# Mutating a nanobody against NirD

The target was NirD, the small subunit of a bacterial nitrite reductase: MIQTIVPTQSNCETIQWISICTLEDIYPNTGVCAWVNGEQIAIFRVVGREDETNRNAINNNQVYAISNYDPFSQAYVLSRGLVGDRNGVLKVASPIYKQNFCLATGRCLDDETVSLPVFPVRVVDGQVEVGFASAA

The binder was a 118-residue nanobody, starting from: QVQLVESGGGLVQAGGSLRLSCAASRSSSIIYAMGWYRQAPGKQRELVADINLEGYTTYADSVKGRFTIARDNAKNTAYLQMNSLKPEDTAVYYCNANAYGDGYELLWGQGTQVTVSS

The site on NirD comprised strand residues, including Y64, V89 and V121, and loop residues, including A104, T105, R107 and E112 to P120. Nothing was measured experimentally; all structures and binding effects were computed. Each candidate was made from the best design so far, called the reference, and compared with it. Numbering is sequential along each chain, and residues belong to the binder unless assigned to the target.

1. I51R+N98D placed charges in CDR2 and CDR3 of the starting design, whose binding position was too uncertain to assign contacts. The binder bearing them was predicted to underperform the reference. It also lacked a reliable pose, leaving no structural explanation.

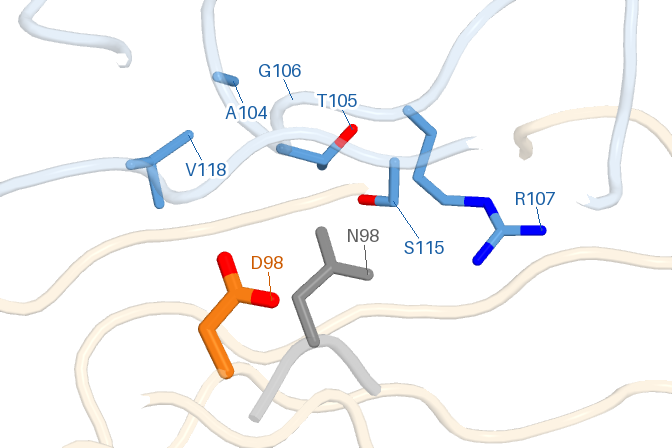
N98D near target T105, R107 and S115, with the old side chain gray, the new one orange and target residues blue. Dashes in these pictures mark polar contacts in a single prediction; the text counts only contacts that most of the models share.

2. E54Q+G101S removed a charge from CDR2 and a glycine from CDR3, again with no known contacts. If tested, this candidate should come out far ahead, and it became the reference. A credible pose emerged, with Q54 hydrogen-bonded to the backbone of target V121 and S101 making no lasting contact. An amide can donate a hydrogen bond where a carboxylate cannot, which may have helped, although the mutations were not separated.

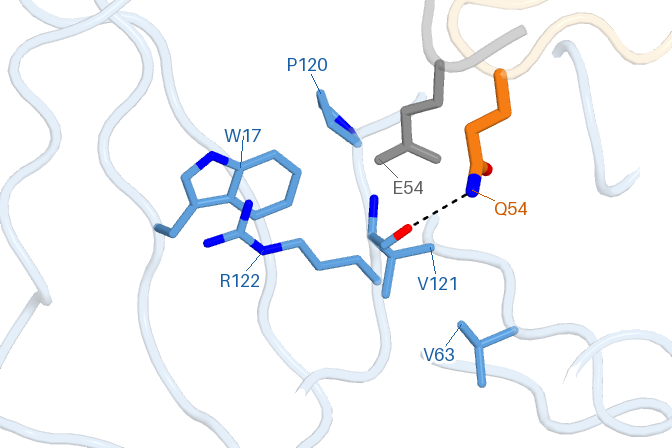
E54Q near target W17, P120 and V121.

3. N52V+Y56F changed two CDR2 residues lying against target A104. N52 also hydrogen-bonded to its backbone, and Y56 touched target Y64. With this pair, predicted affinity fell steeply. The pose became uncertain, plausibly because valine cannot make the side-chain hydrogen bond, though the missing tyrosine hydroxyl may also have mattered.

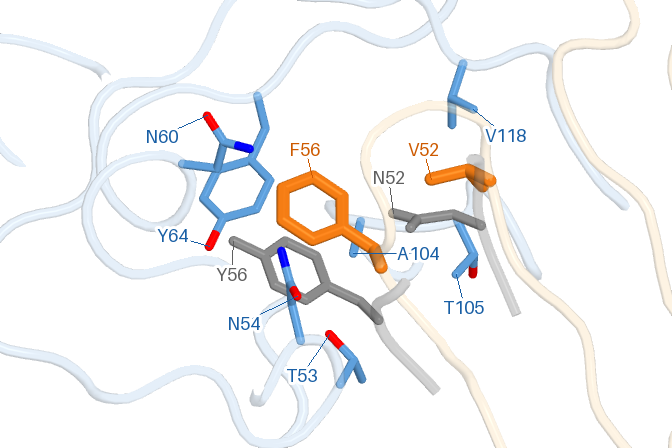
N52V+Y56F near target Y64, A104 and T105.

4. S27K+S28N altered CDR1, where S27 had no regular partner and S28 grazed target A136. The candidate was predicted to perform like the reference and was not kept. K27 brushed target S10, N28 brushed target A135, and I30 gained packing on target S134 and A135. These peripheral contacts apparently added little.

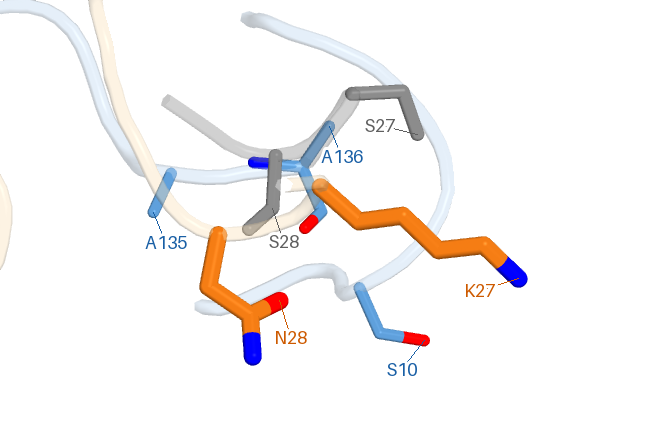
S27K+S28N near target S10, A135 and A136.

5. L53S+L106Y replaced a CDR2 leucine grazing target P120 and a CDR3 leucine resting on target S115. In a test, this candidate would be expected to trail the reference. Both new residues kept the same partners, so the contacts did not explain the decline.

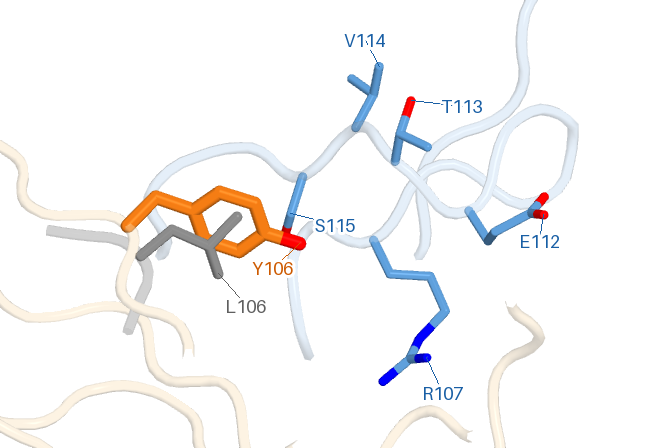
L106Y near target T113, V114 and S115.

6. S28N+N98L combined a mutation beside target A136 with replacement of a CDR3 asparagine that hydrogen-bonded to target S115 and the backbone of target T105 and L116. Predicted affinity rose sharply, and this candidate became the reference. L98 packed against target L116 and P117, while N28 only skimmed target A135. Y32 moved from target V118 to P117, N52 gained target T105, L106 gained target V114, and Y37 lost target R107. Since S28N had been part of a neutral pair in candidate 4, nonpolar packing at 98 was the likelier cause, despite the sacrificed hydrogen bonds.

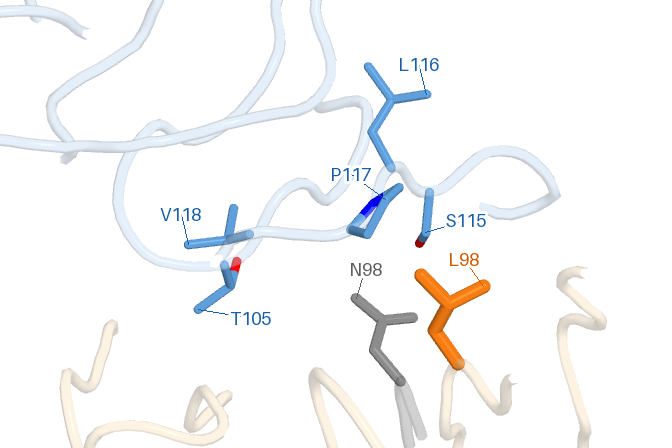
N98L near target S115, L116 and P117.

7. S29A+E105G changed a CDR1 serine grazing target A135 and a CDR3 glutamate with no steady partner. The model had this binder greatly underperforming the reference. Neither new residue held the target, and the pose shifted, parting Y32, Y37 and N52 from target P117, E112 and T105, respectively. The old residues may have supported loop shape, which glycine can loosen.

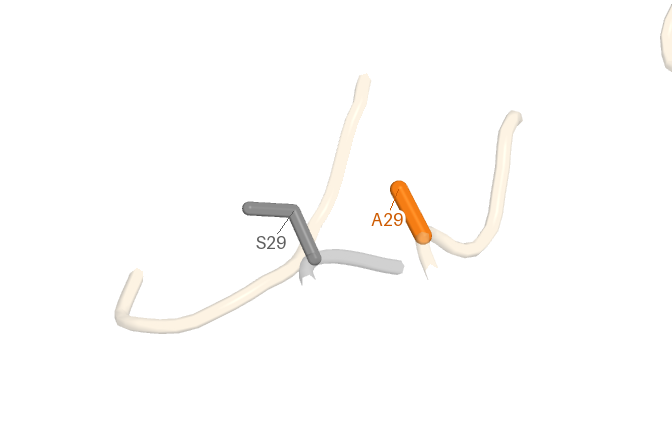
S29A, with no target residue close enough to be drawn.

8. I30G+T58Y removed a CDR1 side chain packed on target A133 and S134 and enlarged a CDR2 residue lightly touching several target residues, including V89. If tested, it should finish far behind. G30 made only glancing contacts, while Y58 packed on target V89. Y32 and L53 reached target A133 and Y56 bonded to target N54, but contacts with target P117, R107 and E112 were lost. The cavity or the added bulk may have disturbed the fit.

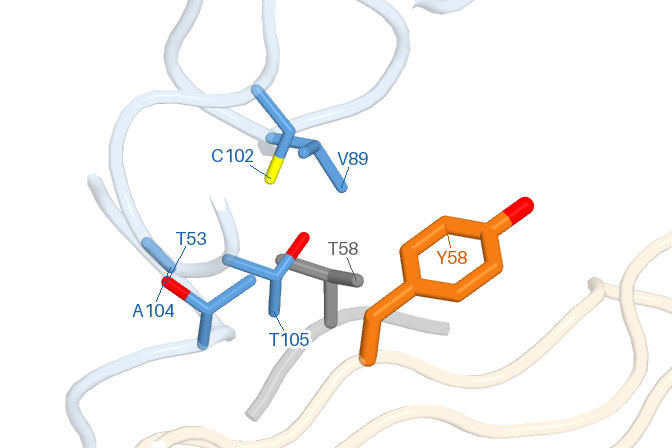
T58Y near target V89, C102 and T105.

9. N28T+N52Q altered a light contact with target A135 and lengthened the amide that bonded to target A104 and packed on target T105. Computed affinity dropped sharply, and no dependable pose remained. Together with candidate 3, this suggested that position 52 needs both the polarity and the short reach of asparagine, although neither mutation there was tried alone.

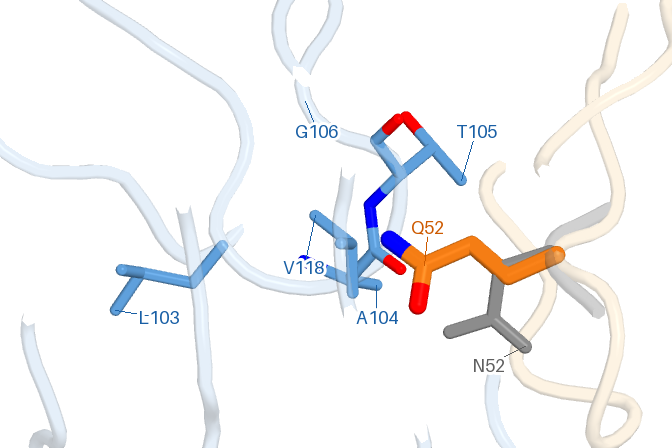
N52Q near target A104 and T105, with the variant laid onto the reference pose.

10. L98I+Y104M changed two CDR3 residues packed on target P117; L98 also touched target L116, and Y104 hydrogen-bonded to target E39. The binder was predicted to underperform the reference. I98 lay against target R107 and S115 instead, M104 covered target S115 to P117, and Y32 left target P117 and F119 for V118. The lost hydroxyl bond and isoleucine's different branching could each have contributed.

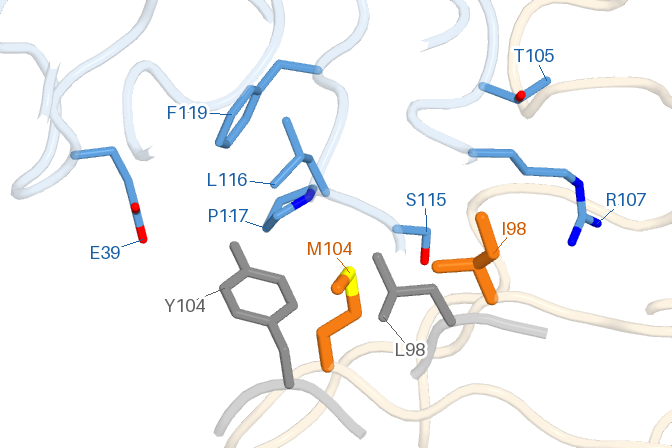
L98I+Y104M near target E39, S115, L116 and P117.

11. S27D+Y59R introduced charges at a CDR1 position without steady contacts and a CDR2 position grazing target T53. This candidate should fall behind if tested. Neither charge found a stable partner on the target, and losing one faint contact offered little explanation.

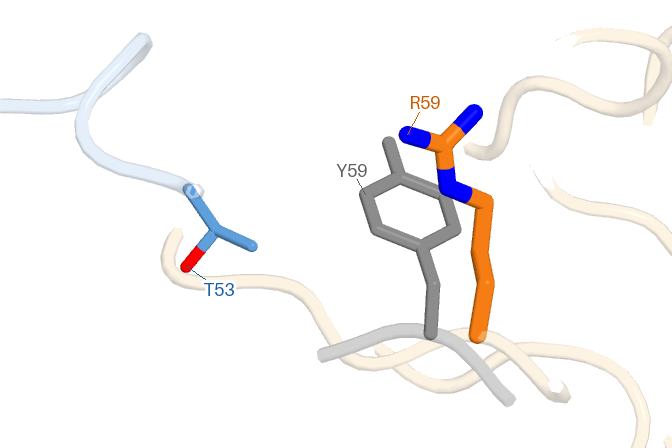
Y59R near target T53.

12. Q54L+L106K replaced the glutamine that packed on target P120 and bonded to target V121, along with the leucine covering target T113 to S115. Modelled affinity fell a long way, and the pose could no longer be trusted. Leucine cannot preserve the side-chain hydrogen bond, and lysine brings charge to a packing position; either could have been responsible.

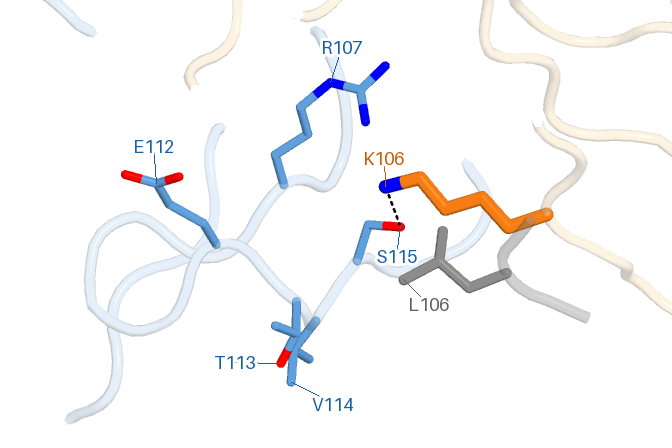
L106K near target R107, E112 and V114.

13. L98F+L106Y substituted aromatic rings for both CDR3 leucines lying along target T113 to P117. The binder bearing them was predicted to do far worse than the reference. No convincing pose formed. Y106 had allowed one in candidate 5, suggesting that F98, or the two rings together, crowded this stretch.

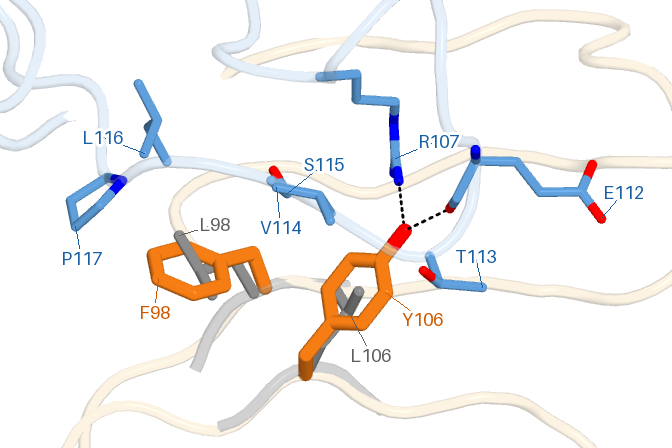
L98F+L106Y along target T113 to P117.

14. S29N+L98N changed the serine grazing target A135 and restored asparagine where leucine had packed on target L116 and P117. A test would be expected to place it far behind. N98 regained hydrogen bonds to target T105 and S115, while N29 had no steady contact. The pose shifted, adding bonds to target T53 and N87 but pulling Y32 off target P117 and F119. This again favored nonpolar packing at 98, although the shift in candidate 7 had also involved losing S29.

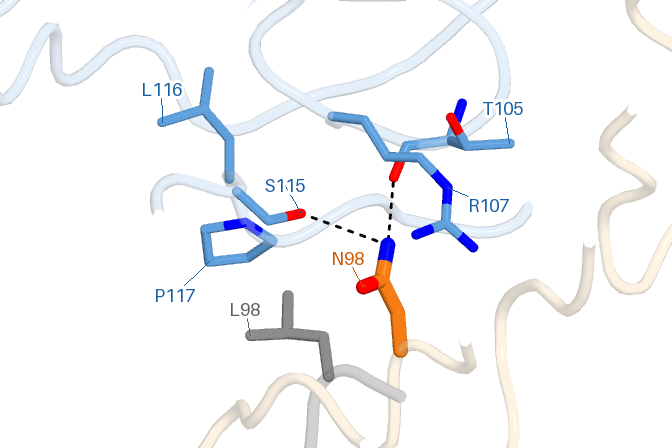
L98N near target T105, S115 and P117.

15. I30L+L98E reshaped the residue on target A133 and S134 and charged the one on target L116 and P117. With these mutations, predicted affinity fell heavily and the binding position became uncertain. Burying a carboxylate against nonpolar side chains is costly and was a plausible cause, though I30L may have contributed.

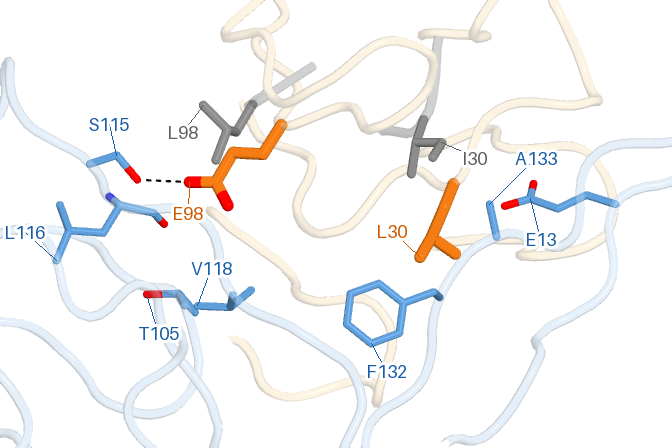
I30L+L98E near target S115, L116 and A133.

16. I31T+T58S changed a CDR1 residue with no steady partner and trimmed the threonine lightly touching target V89 and its surroundings. The candidate was predicted to match the reference and was not adopted. T31 stayed unengaged, S58 kept some faint contacts, and I30 and Y104 gained packing on target A135 and E39, respectively. Both mutated positions appeared to tolerate small polar residues.

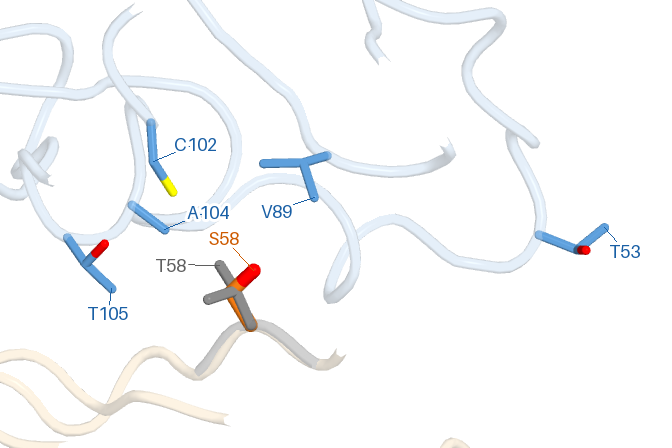
T58S near target V89, C102 and T105.

17. G55T+L98I replaced a CDR2 glycine without steady contacts and the leucine on target L116 and P117. If tested, it should come out far behind. No reliable pose was found. Because I98 had retained one in candidate 10, suspicion fell on G55T: glycine permits backbone turns that threonine resists.

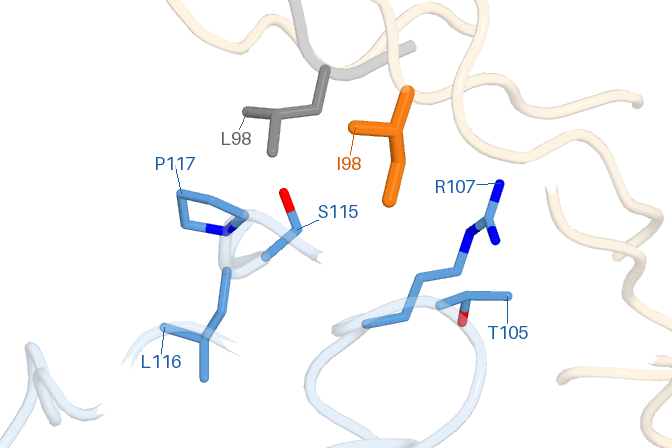
L98I near target R107, S115 and L116.

18. A33Q+G55T enlarged a CDR1 alanine packed on target T105 and replaced the same glycine. Predicted affinity fell sharply, again without a credible pose. This fitted a structural role for G55, although glutamine may also have been too large against target T105.

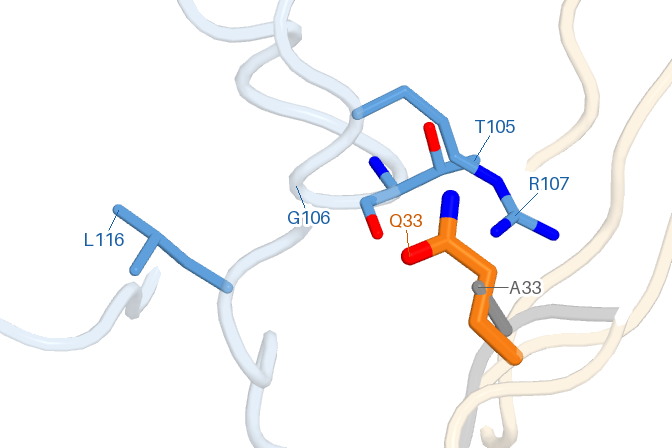
A33Q near target T105 and R107, with the variant laid onto the reference pose.

The best design was candidate 6, carrying S28N+E54Q+N98L+G101S. It had a confidently modelled interface and was predicted to bind far better than the starting design: QVQLVESGGGLVQAGGSLRLSCAASRSNSIIYAMGWYRQAPGKQRELVADINLQGYTTYADSVKGRFTIARDNAKNTAYLQMNSLKPEDTAVYYCNALAYSDGYELLWGQGTQVTVSS

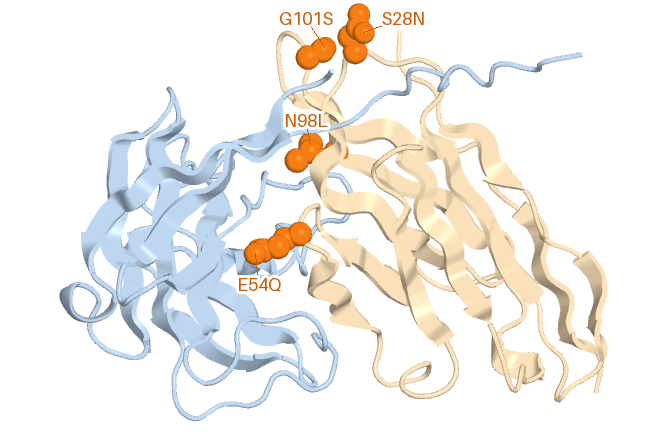
The final complex, with the target pale blue, the binder pale orange and side chains differing from the start as orange spheres.

For this target, the predictions favored nonpolar packing along its T113 to F119 stretch, supplied by leucines at 98 and 106 and tyrosines at 32 and 104, the last also bonding to target E39. In CDR2, they favored amides that reach the target's backbone: N52 for A104 and Q54 for V121. I30 packed on target A133 and S134, and small A33 on target T105. Other contacts were never varied: D50 formed a salt bridge with target R107, N96 hydrogen-bonded to it, and framework Y37, R45 and W108 packed on target E112.

Because mutations came in pairs, individual preferences remained inferences. The predictions argued against polar, charged, aromatic or beta-branched residues at 98, and against replacing N52, Q54, L106, S29, I30 or G55. Positions 28 and 31 looked more forgiving, as did a small residue at 58.